Designing a nanobody against a CdiI immunity protein

The target is a CdiI immunity protein domain-containing protein from Budviciaceae, possibly a single domain of it.

Target sequence: MKTENINYLLSAYFHQDWRCEAQNDDEIIMHFKKAETQQTINELKEELNSLLASNQELTREFIIENDGYYNPEYGGLTIREWLARLLQLLN

Starting nanobody, numbered sequentially along the chain: QVQLQESGGGLVQAGGSLRLSCAASGSSLSNYIVGWYRQAPGKQRELVAVIVRKRTRYADSVKGRFTISRDNAKNTVYLQMDSLRPEDTAVYYCNARVGRDIDLDYWGQGTQVTVSS

In silico complex, binder last:
């Protein structure tokens, strides 16, 4: 299962200083959509769809392993719910 | 343990160029996410550029003017800064990190870049 673009999103956009660039994940996704090619956006959406269709357990560890500093649980979302939200925001 | 040392900063006229270097010792940077961040007096630190494997991201304010690159043979990451503006004046920091262990987030001491009008 490919997660290269998920890793890129989390590491490059949800980085350790993301709060300096955005107030929330919606703004981060807006930055991503503005800066990245449609091909990259489409590949990312495909990766998220495949991941969410799988039975893989998705915990905070998935975010950490992909170099992300955003914790969706502070906003009341499970990791799976948050990834589904990101997919919606990318549309 | 990785130690990072920035160099290449200095005073330059607007429109000029500088190349910053981030040399690493202690471990290879080839598996690290490496970024350049900057902080001007009275402002929050901001991302300038980051390289993740083959992918690069730039802040909107520098896109088209700055280029991040990696030379694994020299264990060094560069920031080429062209068409410099006074608002680029800041201390520039190199950062290296790997997300598998939160204790692997390393910063250099910074290098001053000053752009005169």

Every structure and outcome here is a computed prediction, and none has been confirmed by experiment.

Step 1. Q: Is R55G expected to enhance or reduce affinity? A: It is expected to reduce it sharply. The binder's R55, in CDR2, hydrogen-bonds to the target's N5 and lies against its Y8. With glycine, no reliable binding arrangement emerges. Arginine offers both a polar tip and a long stem to lay against an aromatic ring, and losing them probably removes an anchor. The starting design remains the running best.

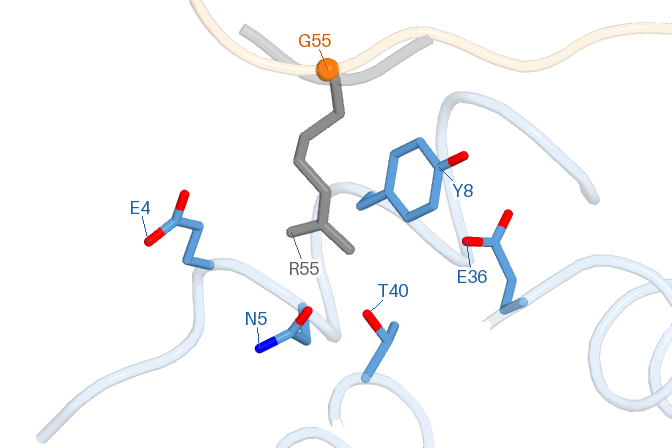
R55G laid onto the earlier pose near target N5 and Y8, with the old side chain gray, the new one orange and target residues blue. Only one of the repeated predictions is pictured each time, with dashes for its possible hydrogen bonds; only those that persist from model to model count as bonds in the text.

Step 2. Q: Tell me whether the N95H variant is predicted to gain or lose affinity. A: It gains predicted affinity. The binder's N95, in CDR3, hydrogen-bonds to the target's Q16, whereas histidine rests against that glutamine. The binder's W107 also loses its contact with Q16. A broad, flat ring may suit this spot better than a small amide does. N95H is carried forward into the running best.

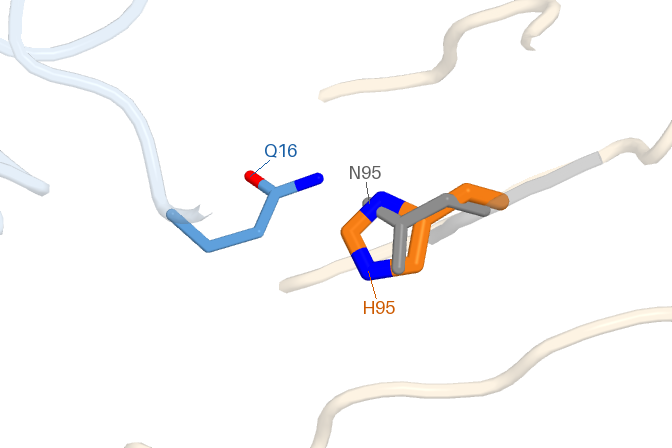
N95H beside the target's Q16.

Step 3. Q: Would R57N hurt how this binder sticks to the target? A: Yes, it is predicted to hurt badly. The binder's R57, in CDR2, hydrogen-bonds to the backbone of target A12, leans on A12 and Y13, and forms a salt bridge with E21. The variant has no dependable docking position. Asparagine is polar, but probably too short to span this site, and it has no charge to offer E21. It is dropped.

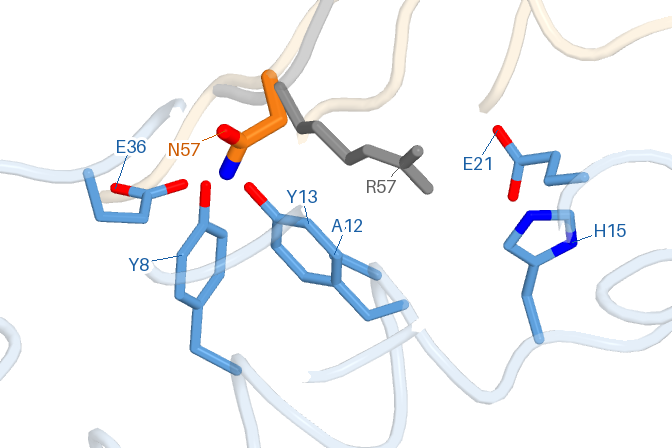
R57N laid onto the earlier pose near target A12, Y13 and E21.

Step 4. Q: Compare the I33L variant with the running best: which is predicted to bind more tightly? A: The running best, by a wide margin. The binder's I33, in CDR1, sits against the target's D67, and with leucine the complex cannot be placed with confidence. The two side chains share a size and an oily character, so the branching of isoleucine near the backbone may matter. That contact alone does not explain so large a loss.

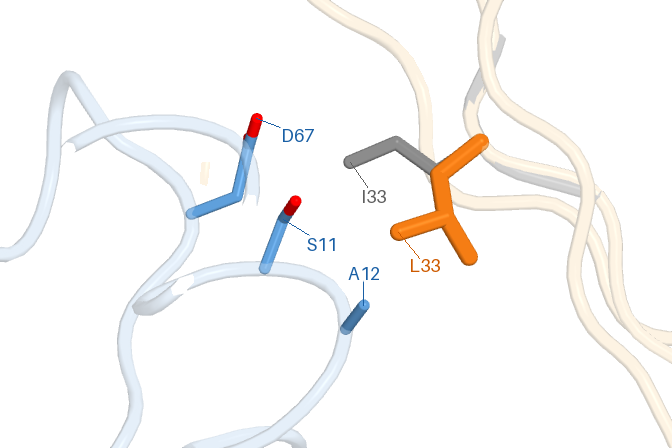
I33L laid onto the earlier pose near target S11, A12 and D67.

Step 5. Q: Is I33L+I102M expected to raise or lower affinity? A: It is expected to lower it greatly. Alongside the change at binder I33, next to target D67, this puts a flexible methionine at CDR3 position 102, where isoleucine only grazes the target's Y69. Again no trustworthy complex forms. I33L fares this way alone, so we learn only that methionine does not rescue it. Neither replacement is kept.

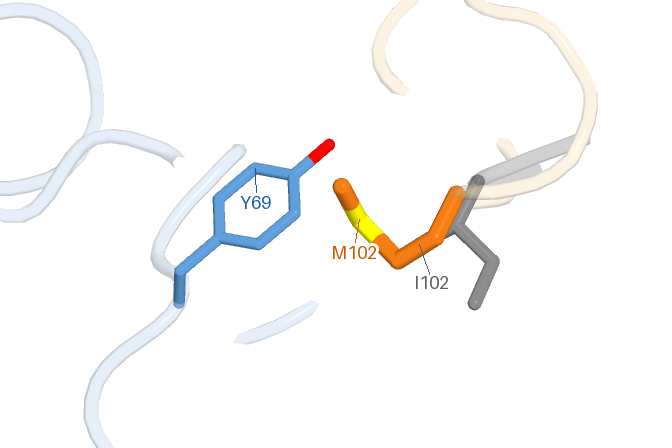
I102M laid onto the earlier pose beside the target's Y69.

Step 6. Q: Does the V98Y variant gain or lose predicted affinity? A: It loses a great deal. The binder's V98, in CDR3, makes only a glancing contact with the target's D67, yet tyrosine leaves the binding arrangement uncertain. The contacts do not account for this. One possibility is that the bulky ring disturbs the loop and the neighbouring R97, which reaches the target directly. Valine stays.

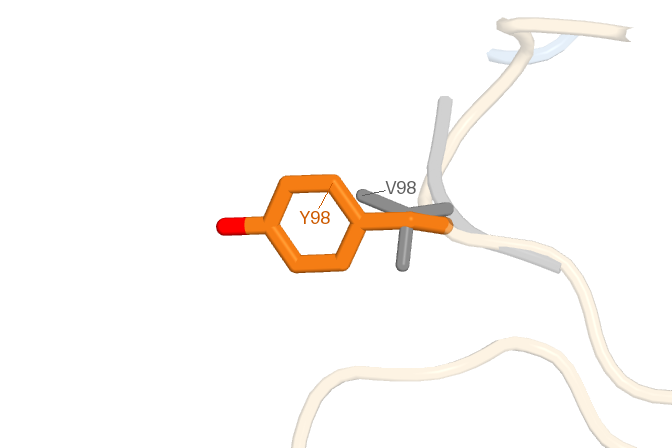
V98Y laid onto the earlier pose, with no target residue close enough to be drawn.

Step 7. Q: Would G99H weaken the binder's hold on the target? A: No, it is predicted to help. The binder's G99, in CDR3, hydrogen-bonds to the target's D67 through its backbone. Histidine also hydrogen-bonds to D67 and adds a ring that lies against it, while the binder's R100 comes into contact with target E65. A side chain that can both donate to an aspartate and cover it plausibly explains the gain. The running best now carries N95H+G99H.

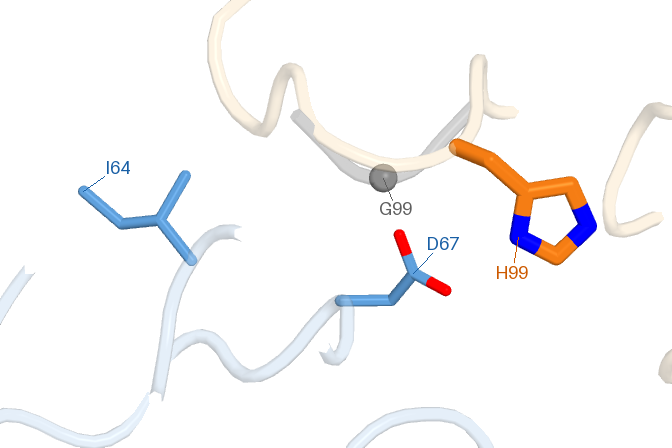
G99H near the target's I64 and D67.

Step 8. Q: Between R57G+I102V and the running best, which should bind more tightly in the prediction? A: The running best, by far. Glycine strips away the side chain that links binder position 57 to target A12, Y13 and E21. Valine shortens the binder's I102, which now nestles against target I64, D67 and Y69, with a backbone hydrogen bond to Y69. The variant finds no convincing fit. Step 3 makes the lost arginine a likely cause, but the two effects cannot be separated.

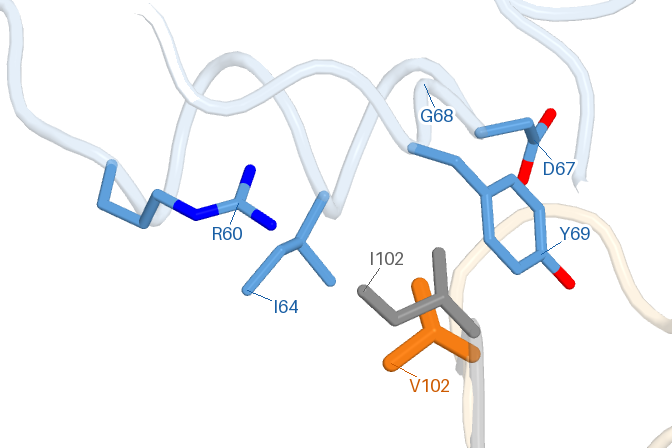
I102V laid onto the earlier pose near target I64, D67 and Y69.

Step 9. Q: Is H95S expected to be affinity-enhancing or affinity-reducing? A: It is expected to be strongly reducing. Where the binder's H95 rests against the target's Q16, serine hardly reaches it. The binder's Y37 picks up a contact with target D17, which evidently does not compensate. Serine is probably too small to fill the space beside Q16, and histidine is retained.

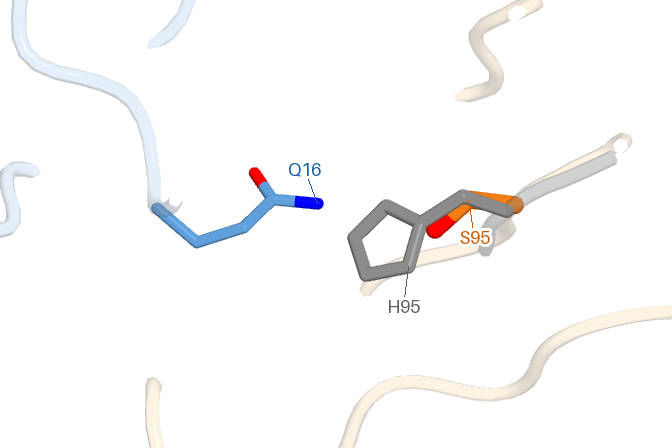
H95S beside the target's Q16.

Step 10. Q: Tell me whether R57F gains or loses affinity in the prediction. A: It loses predicted affinity. The binder shifts to a different pose, with F57 against the target's E21 and H31. The arginine's contacts with target A12 and Y13 are gone, as is its salt bridge. Phenylalanine supplies bulk but neither charge nor a side-chain hydrogen bond donor, which suggests that size alone is not enough here. Arginine stays.

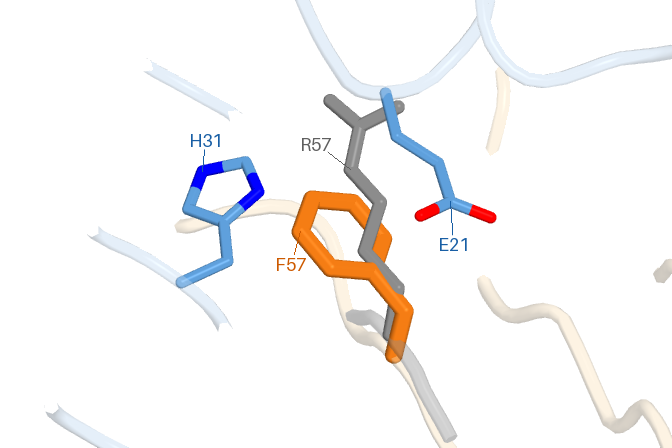
R57F near target E21 and H31, with the old binder laid onto the new pose.

Step 11. Q: Would I33E hurt binding? A: Yes, it is predicted to hurt severely. The binder's I33 lies against the target's D67, and with glutamate no credible docking arrangement remains. Putting one negative charge beside another is likely unfavorable. But neutral leucine also fares badly here, so loss of isoleucine's particular shape may be the shared cause. The replacement is discarded.

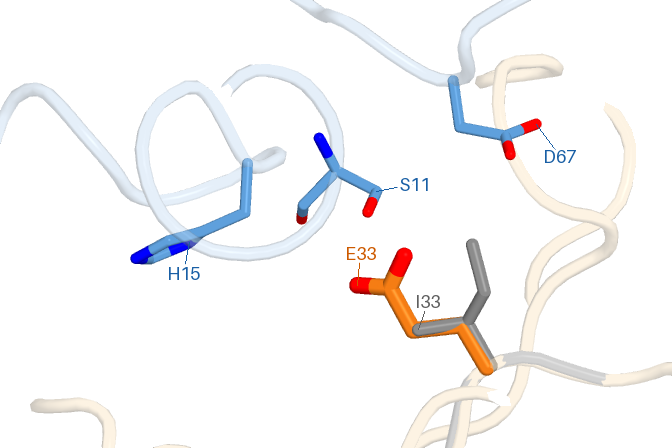
I33E laid onto the earlier pose near target S11, H15 and D67.

Step 12. Q: Compare R97Y with the running best: which is the tighter predicted binder? A: The running best, by a long way. The binder's R97, in CDR3, hydrogen-bonds to target Q16 and the backbone of S11, and lies along Y69. With tyrosine, the binder's placement becomes unreliable. Arginine can bend and donate hydrogen bonds in several directions, which a rigid ring with a single hydroxyl probably cannot reproduce.

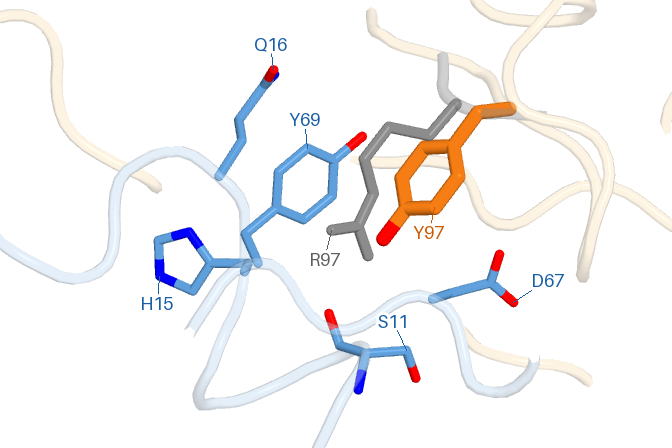
R97Y among the target's S11, Q16 and Y69.

Step 13. Q: Is H95I+I102A expected to enhance or reduce affinity? A: It is expected to reduce it substantially. The binder's I95 makes no consistent target contact, and its Y37 loses a hydrogen bond to target Q16. Binder A102 still touches target Y69, but gives up isoleucine's contacts with I64 and D67 and the backbone hydrogen bond to Y69. Both patches thin out, so either replacement could be responsible. Neither is kept.

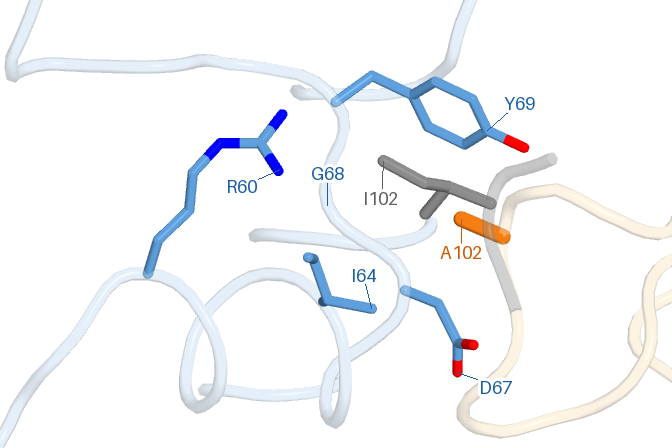
I102A near the target's I64, D67 and Y69.

Step 14. Q: Does V50M+V98P gain or lose predicted affinity? A: It gains. The binder's V50, in CDR2, touches target A12, and the longer methionine reaches H15 as well. Binder P98, like the valine before it, only brushes target D67. Elsewhere, binder Y37 meets target D17 and binder R53 forms a salt bridge with D67, while binder I102 loses its backbone hydrogen bond to Y69. Methionine may fill space and proline may stiffen CDR3, but neither is tested alone. Both join N95H+G99H in the running best.

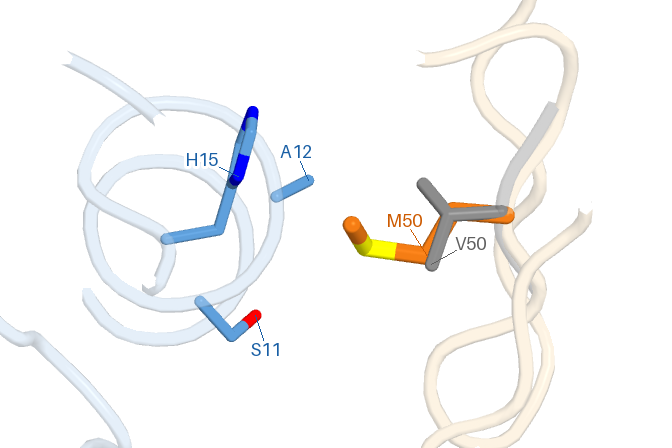
V50M near the target's S11, A12 and H15.

Step 15. Q: Would H95N loosen the binder's grip? A: Yes, it is predicted to. Restoring asparagine at binder position 95 trades the ring's contact with target Q16 for a hydrogen bond, and the binder's R97 gains a contact with target H15. This agrees with step 2 in a new background: the histidine's fit seems to be worth more than the amide's hydrogen bond. H95 stays.

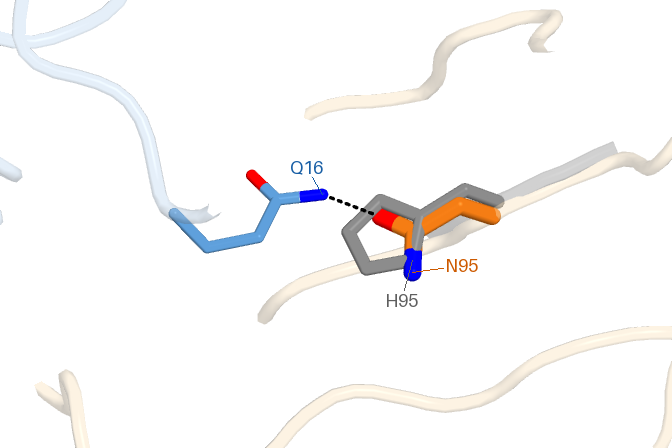
H95N beside the target's Q16.

Step 16. Q: Which is predicted to bind more tightly, H99N or the running best? A: The running best. The binder's H99 both hydrogen-bonds to the target's D67 and rests against it, while asparagine makes only marginal contact. Asparagine can donate hydrogen bonds too, so histidine's advantage over both it and glycine probably lies in the reach and surface of the ring.

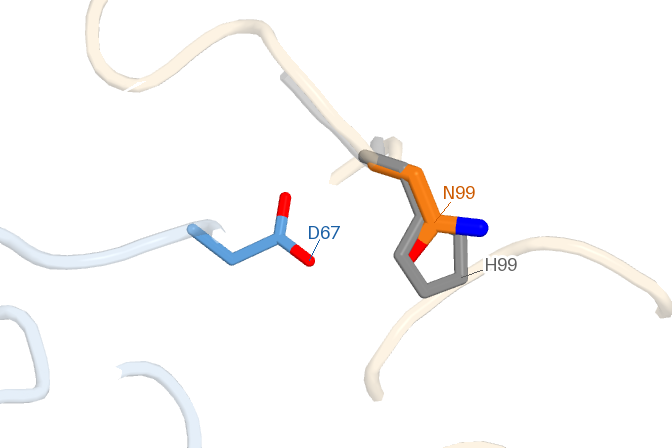
H99N beside the target's D67.

Step 17. Q: Is R100K expected to be affinity-enhancing or affinity-reducing? A: It is expected to be neither. At this CDR3 position of the binder, both residues lie against target E65 and hydrogen-bond to D67 through the backbone. Lysine adds a salt bridge to E65 without any clear benefit, perhaps because water competes for the charges. The running best keeps arginine.

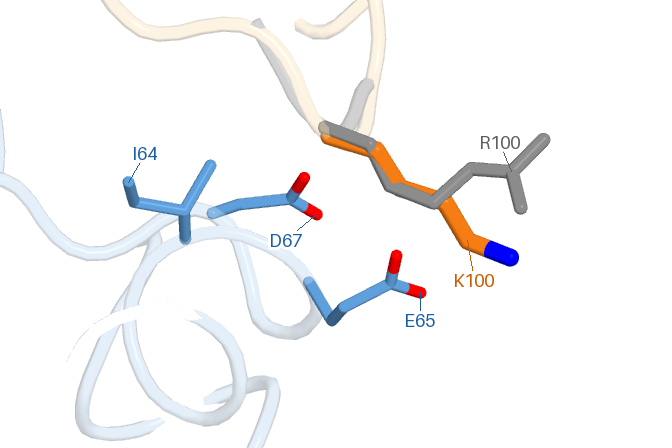
R100K near the target's I64, E65 and D67.

Step 18. Q: Tell me whether R55Q is predicted to gain or lose affinity. A: It is predicted to lose heavily. The binder's R55 still hydrogen-bonds to target N5 and lies against Y8, and glutamine yields no well-defined complex. Unlike glycine in step 1, it keeps a polar side chain, yet it fares badly too. Arginine's length, charge or flat tip therefore seems to matter.

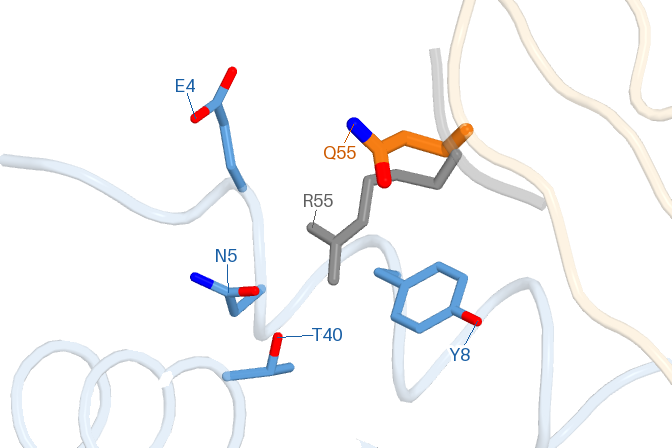
R55Q laid onto the earlier pose near target N5 and Y8.

The overall best design comes from step 14 and carries V50M+N95H+V98P+G99H. It is predicted to bind far better than the starting nanobody, with a confidently modelled interface.

Final sequence: QVQLQESGGGLVQAGGSLRLSCAASGSSLSNYIVGWYRQAPGKQRELVAMIVRKRTRYADSVKGRFTISRDNAKNTVYLQMDSLRPEDTAVYYCHARPHRDIDLDYWGQGTQVTVSS

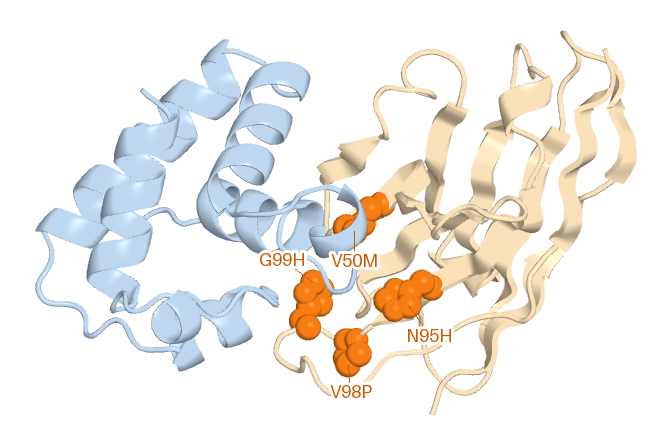
The whole final complex, with the target pale blue, the binder pale orange and the side chains that differ from the start as orange spheres.

For this target, the predictions favor arginine at binder positions 55, 57 and 97. R55 meets the target's N5 and Y8, R57 spans A12, Y13 and E21, and R97 bonds to the backbone of S11 and D67 while lying along Y69. Each pairs long reach with a tip that donates hydrogen bonds, and the shorter or aromatic substitutes tried all fare worse.

They also favor histidine at binder positions 95 and 99, against target Q16 and D67, and isoleucine at 33, beside D67. Binder M50 and P98 are supported as a pair, and position 100 accepts arginine or lysine. Binder I102, against target I64 and Y69, is sensible to keep, though it is never changed alone. Framework contacts, including binder R45 with target D17 and binder D60 with target K34, persist but go untested.

The predictions argue against small side chains at 95 and 99, tyrosine at 98, and leucine or glutamate at 33. They also caution against choosing a residue just for a new hydrogen bond or salt bridge, since neither brings a gain at 95 or 100.